The target was a zinc finger CGNR domain-containing protein from Actinomycetes.

Target sequence: METAGDVTRMRIVGGNLALDFVNTRSGPPDGPPDDDILHRYDDVIAWARWIGLLTDTAAAQLRRQGQADAIAAQAAYRRALDVRDRLDELFRSVATGHTPTGRLLAAFRDDAAEALAHAEIRADDGGFRWHWADHRDLRQPLWPIVHTAATLLTTGPLDRLKGCAGCRFLFLDESKNRSRRWCSMEDCGTAAKIHRYVARRASARARTAAS

Starting binder sequence: MKPEEAVKYFEKAIKKAKSHYERLRLLREFFEALKKSGQLEKMDEAIERMVKIFEELSSRSSRRRRRR

Folding the sequences together gives this model.
Amino acid sequence: METAGDVTRMRIVGGNLALDFVNTRSGPPDGPPDDDILHRYDDVIAWARWIGLLTDTAAAQLRRQGQADAIAAQAAYRRALDVRDRLDELFRSVATGHTPTGRLLAAFRDDAAEALAHAEIRADDGGFRWHWADHRDLRQPLWPIVHTAATLLTTGPLDRLKGCAGCRFLFLDESKNRSRRWCSMEDCGTAAKIHRYVARRASARARTAAS
Amino acid sequence: MKPEEAVKYFEKAIKKAKSHYERLRLLREFFEALKKSGQLEKMDEAIERMVKIFEELSSRSSRRRRRR
Repeated sequence: METAGDVTRMRIVGGNLALDFVNTRSGPPDGPPDDDILHRYDDVIAWARWIGLLTDTAAAQLRRQGQADAIAAQAAYRRALDVRDRLDELFRSVATGHTPTGRLLAAFRDDAAEALAHAEIRADDGGFRWHWADHRDLRQPLWPIVHTAATLLTTGPLDRLKGCAGCRFLFLDESKNRSRRWCSMEDCGTAAKIHRYVARRASARARTAAS
Repeated sequence: MKPEEAVKYFEKAIKKAKSHYERLRLLREFFEALKKSGQLEKMDEAIERMVKIFEELSSRSSRRRRRR
């Protein structure tokens, strides 16, 4: 198994674990994806650790399992990409005002069923939580991601789900007026500000030349 | 670093970039470098050229990659 590349170079801005997973791949807002931080299974582990989904111990255990079985690691990587593709299509349909197809919903239901089949219910500080403890199965990082996606789809604030105006990222707009247009002000928002800056400077020059 | 050297560096980097996300990051870094050095208002032509390069490359990515 090849070691992870730089999985931290894309900003975490989805506001939801499932959207953050979709956002490991990017591109222009109206075009196909042209960038991906996930090139091998170790990138999935490293990314999941980076966002806090995995502990150091869990990540190390999954890495050892993948190193012991390169074929299984490659299969788990392809599974992660397949799940990411389904989540991307699913939530992008919703974000653009379309209903996902019955085939897409059925495939997603199968993903969700698998995730729950591997879950435990654990007591946790006054309540109960779903927990995915089997770090001997290379699919483990996908199960909490898919479960989070199922919760977002069925009970989440889908009216706040948006595509970025400047890239392919999906995010939950939690701004007070639902006015957020970009995944982040630091990247796509700054590009928009630069365009406005250029336009304002050109207008100022035109006014001076006319007077 | 001199502003002219920064412009050359970022123009080459944006043209070499293979993804829209990388070009967005480079455009931001270019603008921030000029802002931090107090050069922003002195470099209108360079900023305009960089924006045009960014837009051209982003348009090409959208159109060319939709096949298949």

Every structure and outcome described here was predicted by computation, and none was measured in an experiment.

## Trial 1: L24M, R28Q, F31N and E55Y

Together, L24M, R28Q, F31N and E55Y were predicted to destabilize the complex. In the binder's second helix, Gln28 gave up arginine's salt bridge to target Asp187, and Asn31 lost phenylalanine's contact with target Tyr197. Met24 additionally reached target Cys167, while Tyr55, in the third helix, kept the hydrogen bond to target His195. No swap could be blamed individually, and the starting sequence remained the working design.

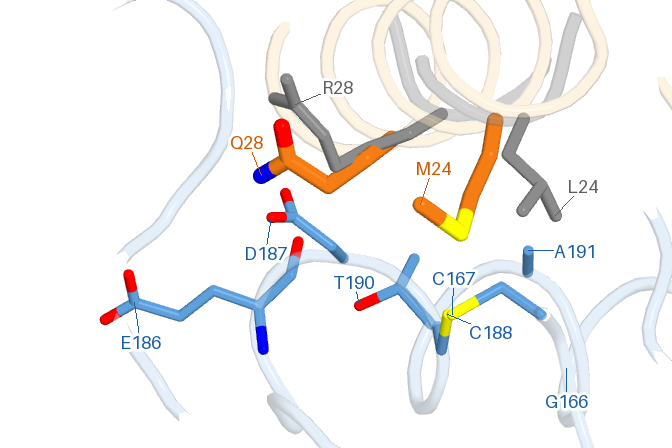
R28Q and L24M near target Cys167, Glu186, Asp187, Cys188 and Thr190, with old side chains in gray, new ones in orange and target residues in blue. Throughout, dashed lines are the polar contacts of just the one model drawn; the text goes by what most predictions agree on, which may be fewer bonds.

## Trial 2: R23K and L40Y

R23K and L40Y loosened the binder's predicted hold on the target. Binder Arg23 had only grazed target Asp34, and Leu40 had rested against target Tyr197; neither replacement made a lasting contact. Elsewhere, binder Tyr21, Leu24 and Phe31 each lost an interaction, suggesting a small shift across the interface. The pair was discarded.

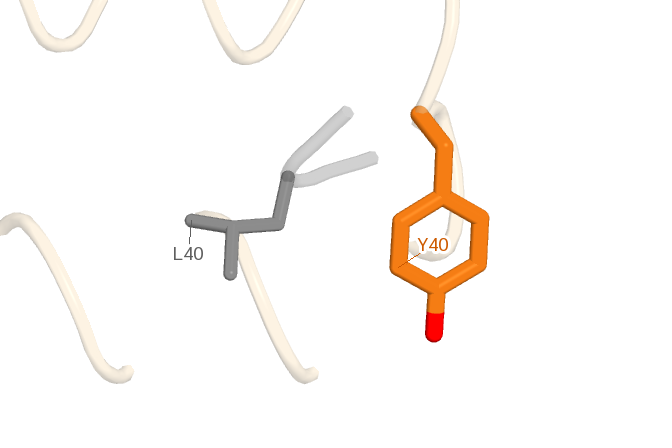
L40Y, with the old binder laid onto the new pose and no target residue close enough to be drawn.

## Trial 3: S62H

With S62H, the binder was predicted to bind about as well as before. Late in the third helix, serine had brushed target Pro28 and Gly31, whereas histidine lay against Gly31 and hydrogen-bonded to the backbone of target Asp30. The added bond brought no evident benefit, and serine was retained.

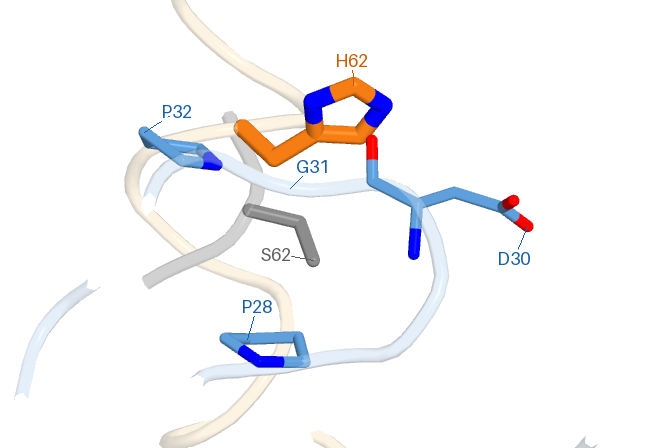
S62H beside target Pro28, Asp30, Gly31 and Pro32.

## Trial 4: F31W and E45L

After F31W and E45L, the complex was expected to form more readily. Binder Trp31 covered target Ile194 and Tyr197 as phenylalanine had, but with a larger ring system. Leu45 settled against target Arg205, where glutamate had made no stable contact. Either swap could have helped by burying more nonpolar surface, and both entered the working design.

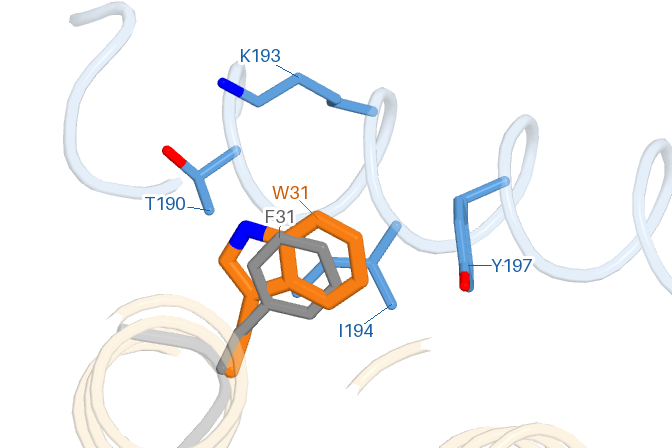
F31W among target Thr190, Lys193, Ile194 and Tyr197.

## Trial 5: H20Y

H20Y left the predicted stability of the complex essentially unchanged. Near the start of the binder's second helix, tyrosine preserved histidine's contacts with target Gly27, Pro28 and Cys167 and its hydrogen bonds to target Asp34 and Gly166. It also reached target Pro29, but binder Leu24 and Leu27 lost contacts, possibly offsetting that gain. The swap was not adopted.

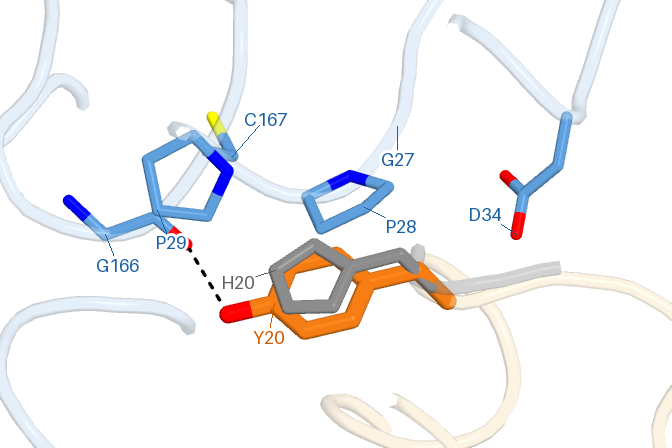
H20Y with target Gly27, Pro28, Pro29, Asp34, Gly166 and Cys167.

## Trial 6: K35V, L40Y, D44G and V51A

K35V, L40Y, D44G and V51A left the modelled hold much as it was. Binder position 35 stayed clear of the target, and Tyr40 kept the backbone hydrogen bond to target Tyr197. Gly44 surrendered salt bridges to target Arg201 and Arg205, while Ala51 lost valine's close fit against target His195 and Val198. These interactions appeared dispensable, although the swaps may have compensated for one another. None was kept.

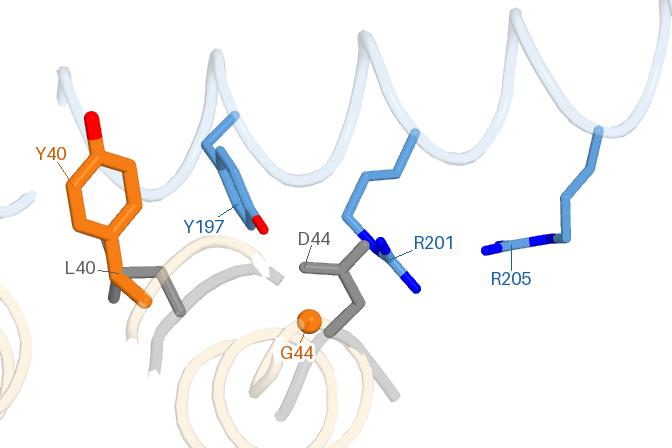
D44G and L40Y near target Tyr197, Arg201 and Arg205.

## Trial 7: R28V

R28V was predicted to improve binding. Binder Arg28 had formed a salt bridge with target Asp187 and a hydrogen bond to the backbone of Glu186, but it also sat near the like charge of target Arg11. Valine instead nestled against target Thr190 and Ala191, while binder Tyr21 regained a hydrogen bond to Asp187 and Leu24 moved against that residue. A compact nonpolar side chain seemed to suit the site and leave room for its neighbours. Val28 joined the working design.

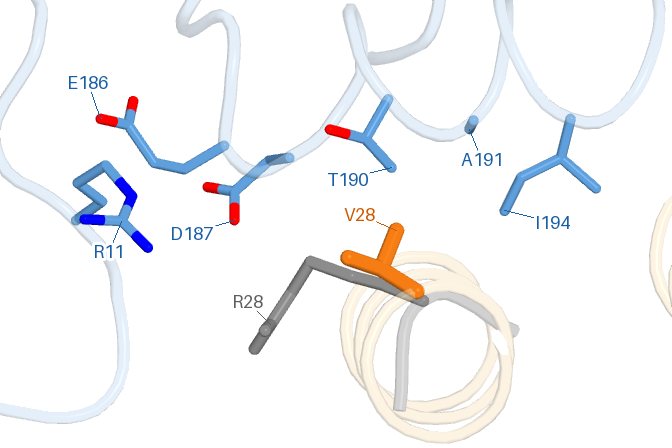
R28V surrounded by target Arg11, Glu186, Asp187, Thr190, Ala191 and Ile194.

## Trial 8: L24M, I47V, F54A and E55Y

With L24M, I47V, F54A and E55Y, the complex was expected to form far less readily. Binder Met24 lost leucine's fit against target Asp187 and Cys188 and only skimmed Ala191. Ala54 and Tyr55 both lost hold of target His195, while Val47 remained marginal, like the isoleucine before it. Weakening two patches at once probably explained the size of the drop, and the set was dropped from further use.

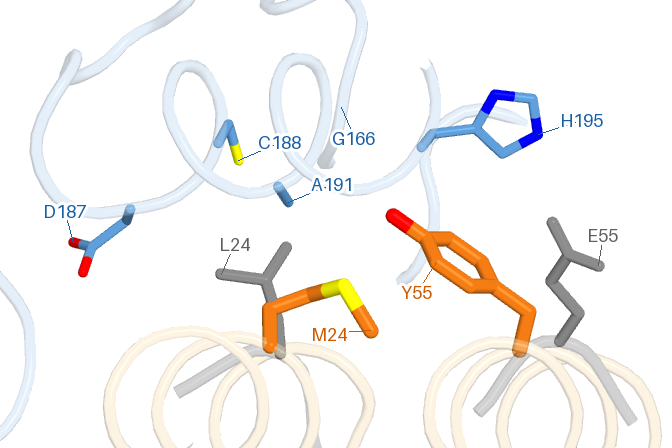
L24M and E55Y with target Asp187, Cys188, Ala191 and His195.

## Trial 9: S61N

S61N had no appreciable effect on the computed stability of the complex. Neither serine nor asparagine at this position in the binder's third helix engaged the target persistently, so the polar exchange had little to act on. The working design kept Ser61.

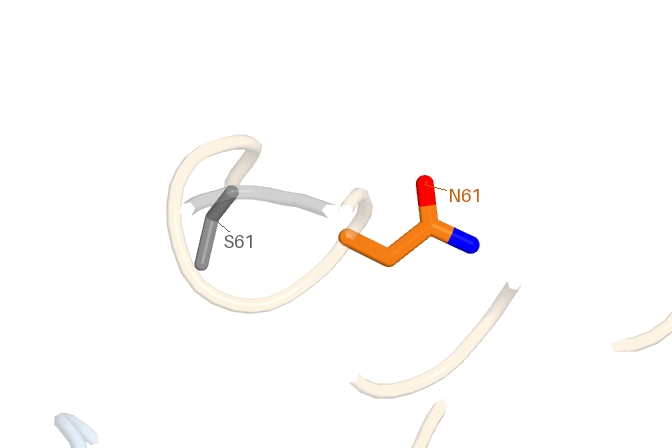
S61N, with the old binder laid onto the new pose and no target residue near enough to be shown.

## Trial 10: H20Y and E32K

H20Y and E32K made the predicted hold neither clearly tighter nor looser. Binder Tyr20 again extended to target Pro29 while preserving histidine's hydrogen bonds. The charge reversal at binder position 32 merely exchanged a glancing contact with target Thr190 for one with Glu186. Neither swap was carried forward from this trial.

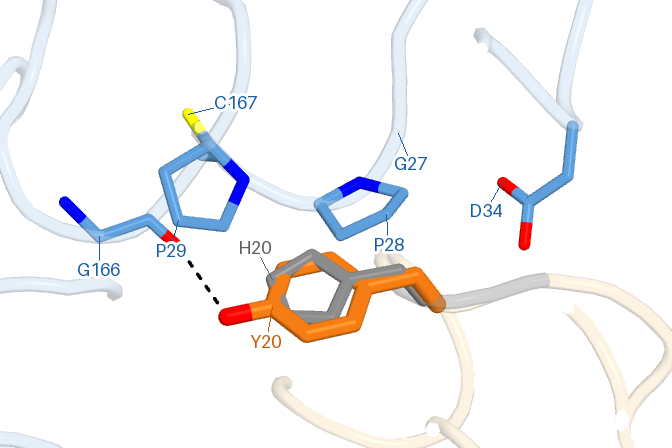
H20Y alongside target Gly27, Pro28, Pro29, Asp34, Gly166 and Cys167.

## Trial 11: W31N

W31N was predicted to weaken binding. Asparagine still touched target Ile194 but no longer reached Tyr197, which also lost its hydrogen bond to the backbone of binder Leu40. A small polar amide was presumably a poor substitute for an aromatic ring on this nonpolar surface, which may also have contributed to the first trial's result. Trp31 stayed.

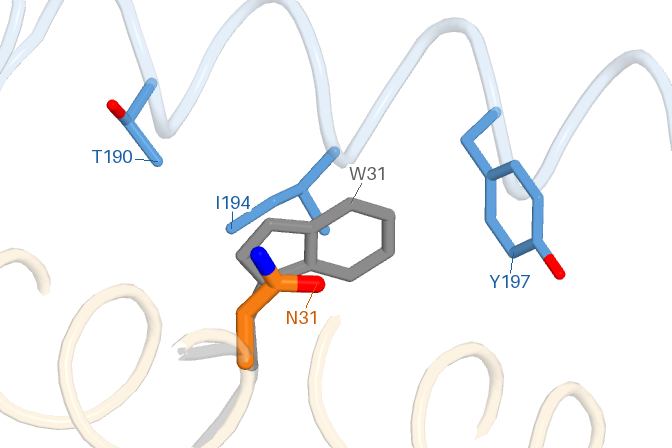
W31N facing target Thr190, Ile194 and Tyr197.

## Trial 12: Y21W, L24K, L27W and L45Y

Given Y21W, L24K, L27W and L45Y, the binder was expected to form its complex much less readily. Binder Trp21 lost tyrosine's hydrogen bonds to target Asp187 and the Arg11 backbone, along with its contact with Phe169. Lys24 brought a charge into a leucine site and lost target Ala191. Trp27 reached only target Ile194, as leucine had, and Tyr45 left target Arg205. The changes at 21 and 24 were plausible causes, though neither was isolated. All four were rejected.

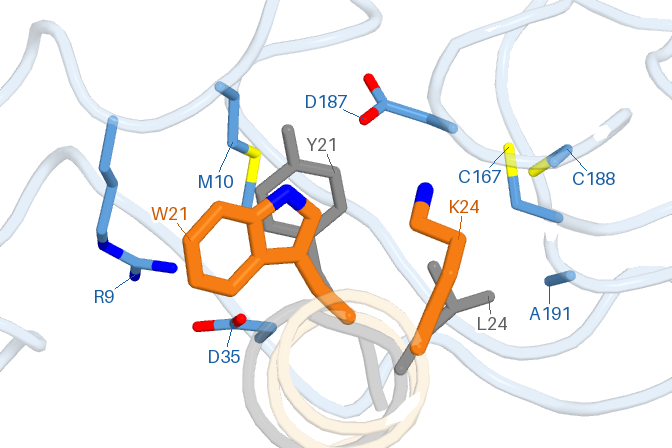
Y21W and L24K near target Arg9, Met10, Asp187, Cys188 and Ala191.

## Trial 13: D44S

D44S left the modelled complex about as stable as before. Binder Ser44 lay against target Tyr197 and Arg201 without aspartate's salt bridges to Arg201 and Arg205. As the earlier glycine variant had suggested, these charge pairs seemed to contribute little, perhaps because water competes well for exposed charges. Asp44 was retained.

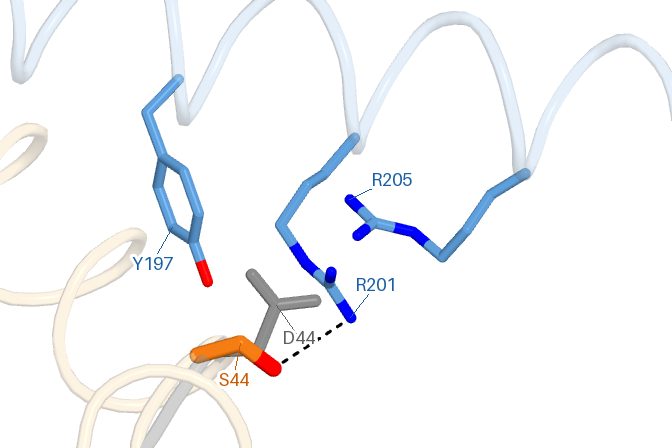
D44S next to target Tyr197, Arg201 and Arg205.

## Trial 14: L40H

L40H left the predicted grip on the target roughly the same. Binder Leu40 had hydrogen-bonded to target Tyr197 through its backbone, whereas histidine leaned against that residue. The exchange appeared to be an even one, and the working design was unchanged.

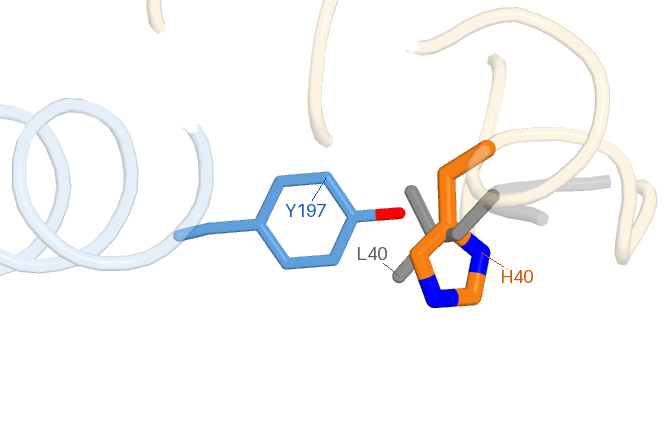
L40H beside target Tyr197.

## Trial 15: I47Y and V51Q

I47Y and V51Q made the predicted binding much worse. In the binder's third helix, Tyr47 pressed against target Ile194 and Val198, which isoleucine had only brushed. Gln51 gained a hydrogen bond to target His195 but lost Val198. Meanwhile, binder Leu27 lost Ile194 and Leu40 lost its bond to target Tyr197. Since smaller residues had been tolerated at position 51, added bulk may have displaced the helices, although either swap could have been responsible. Neither was kept.

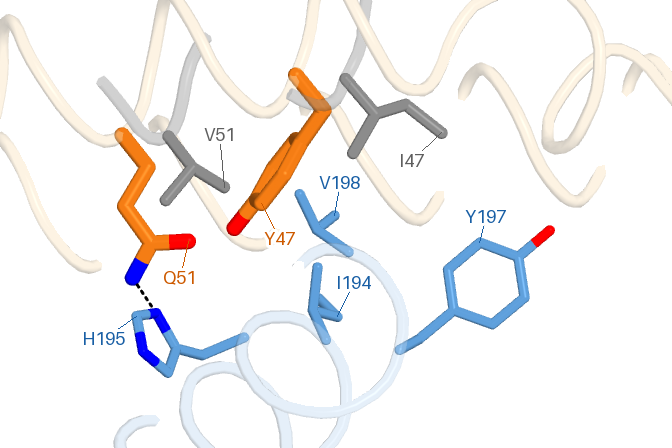
V51Q and I47Y with target Ile194, His195, Tyr197 and Val198.

## Trial 16: S19V, E22F, R25E and E32H

After S19V, E22F, R25E and E32H, the complex was expected to form far less readily, and the binder could not be placed reliably. Only the former contacts could therefore be interpreted. Binder Ser19, in the loop before the second helix, had hydrogen-bonded to target Asp35, which a valine side chain cannot do. Glu22 and Arg25 had formed salt bridges with target Arg9 and Asp187, respectively, while Glu32 had been peripheral. Placing Glu25 near Asp187 might also have introduced repulsion. The set was discarded.

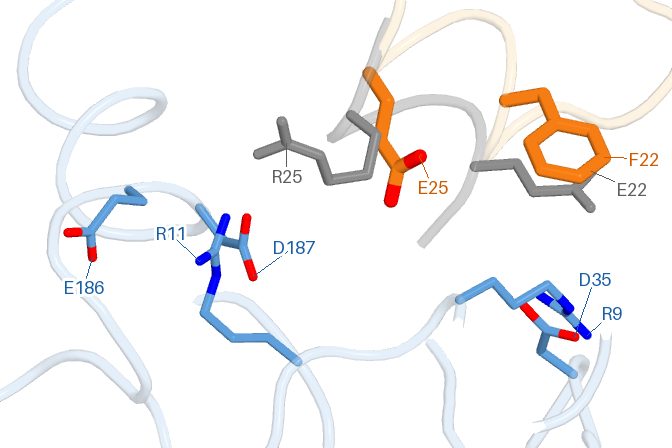
R25E and E22F, with the variant laid onto the earlier design's pose, near target Arg9, Arg11, Asp35, Glu186 and Asp187.

## Trial 17: H20Y, K35E, E55D and S59A

H20Y, K35E, E55D and S59A were together predicted to stabilize the complex. Binder Glu35 formed a salt bridge with target Lys193, where lysine had made no lasting contact. Tyr20 once more reached target Pro29, Asp55 kept the hydrogen bond to target His195 with a shorter side chain, and position 59 stayed off the interface. Because H20Y had previously been neutral, the new charge pair was an attractive explanation, though an unproven one. All four swaps entered the working design.

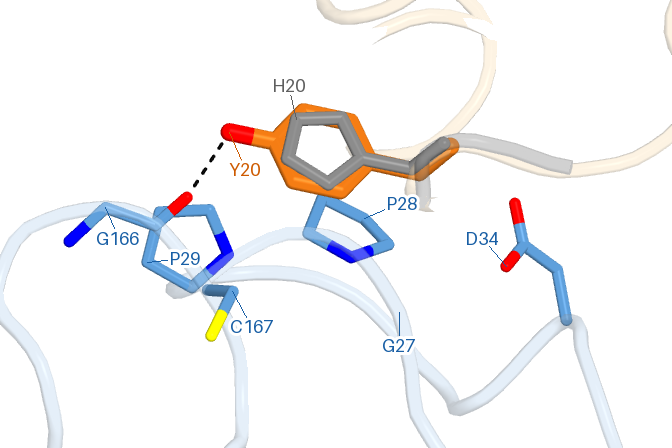
H20Y among target Gly27, Pro28, Pro29, Asp34, Gly166 and Cys167.

## Trial 18: S19K and Y21L

S19K and Y21L greatly loosened the predicted hold, leaving no trustworthy bound arrangement. Binder Ser19 had fitted against target Asp34 and Asp35, while Tyr21 had touched target Met10 and Phe169 and hydrogen-bonded to Arg11 and Asp187. Leucine lacks both the ring and the hydroxyl, and lysine may have been too long for the serine site despite its complementary charge. The two effects could not be separated, and both swaps were rejected.

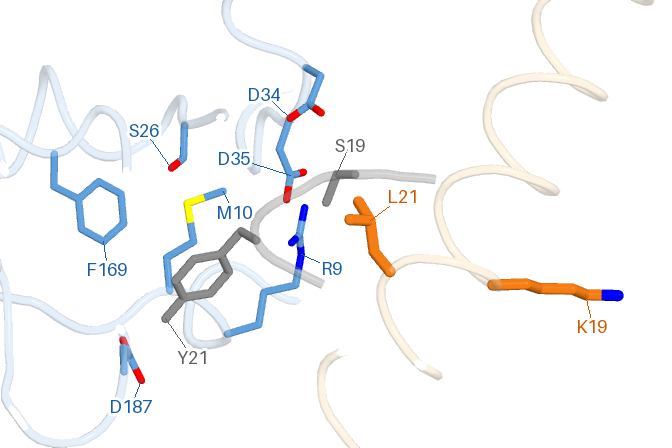
Y21L and S19K, with the variant laid onto the earlier design's pose, near target Met10, Asp34, Asp35, Phe169 and Asp187.

## The final design and the target's preferences

The best design came from trial 17 and carried H20Y, R28V, W31 from F31W, K35E, E45L, E55D and S59A. It was predicted to bind far better than the starting sequence, with a confidently modelled interface.

Final binder sequence: MKPEEAVKYFEKAIKKAKSYYERLRLLVEFWEALEKSGQLEKMDLAIERMVKIFDELSARSSRRRRRR

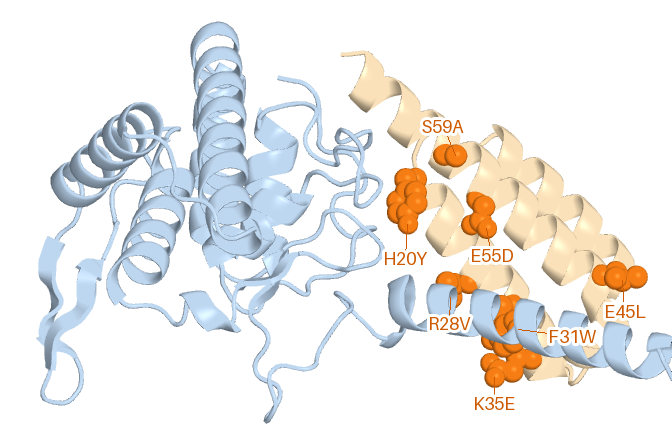
The whole final complex, with the target in pale blue, the binder in pale orange and side chains that differ from the start as orange spheres.

The predictions favored a binder whose second helix lay closely against the target. The clearest evidence supported a compact nonpolar residue at binder position 28, against target Thr190, and a large aromatic at 31, over target Ile194 and Tyr197. Combined swaps suggested keeping Ser19 for target Asp35, Tyr21 for the site formed by target Met10, Arg11, Phe169 and Asp187, Leu24 beside target Cys188, and a positive charge at 25 near Asp187. Position 20 accepted histidine or tyrosine, and an acid at 35 complemented target Lys193.

Along the third helix, the predictions favored modest nonpolar residues at 47 and 51, leucine at 45 against target Arg205, and Phe54 with an acid at 55 beside target His195, all on evidence from grouped swaps. Positions 40, 44, 61 and 62 were more forgiving. They argued against a small polar residue at 31 and, less certainly, against added bulk at 47 and 51 or replacement of Ser19, Tyr21 and Leu24. An extra hydrogen bond or salt bridge was not in itself a reliable sign of better predicted binding.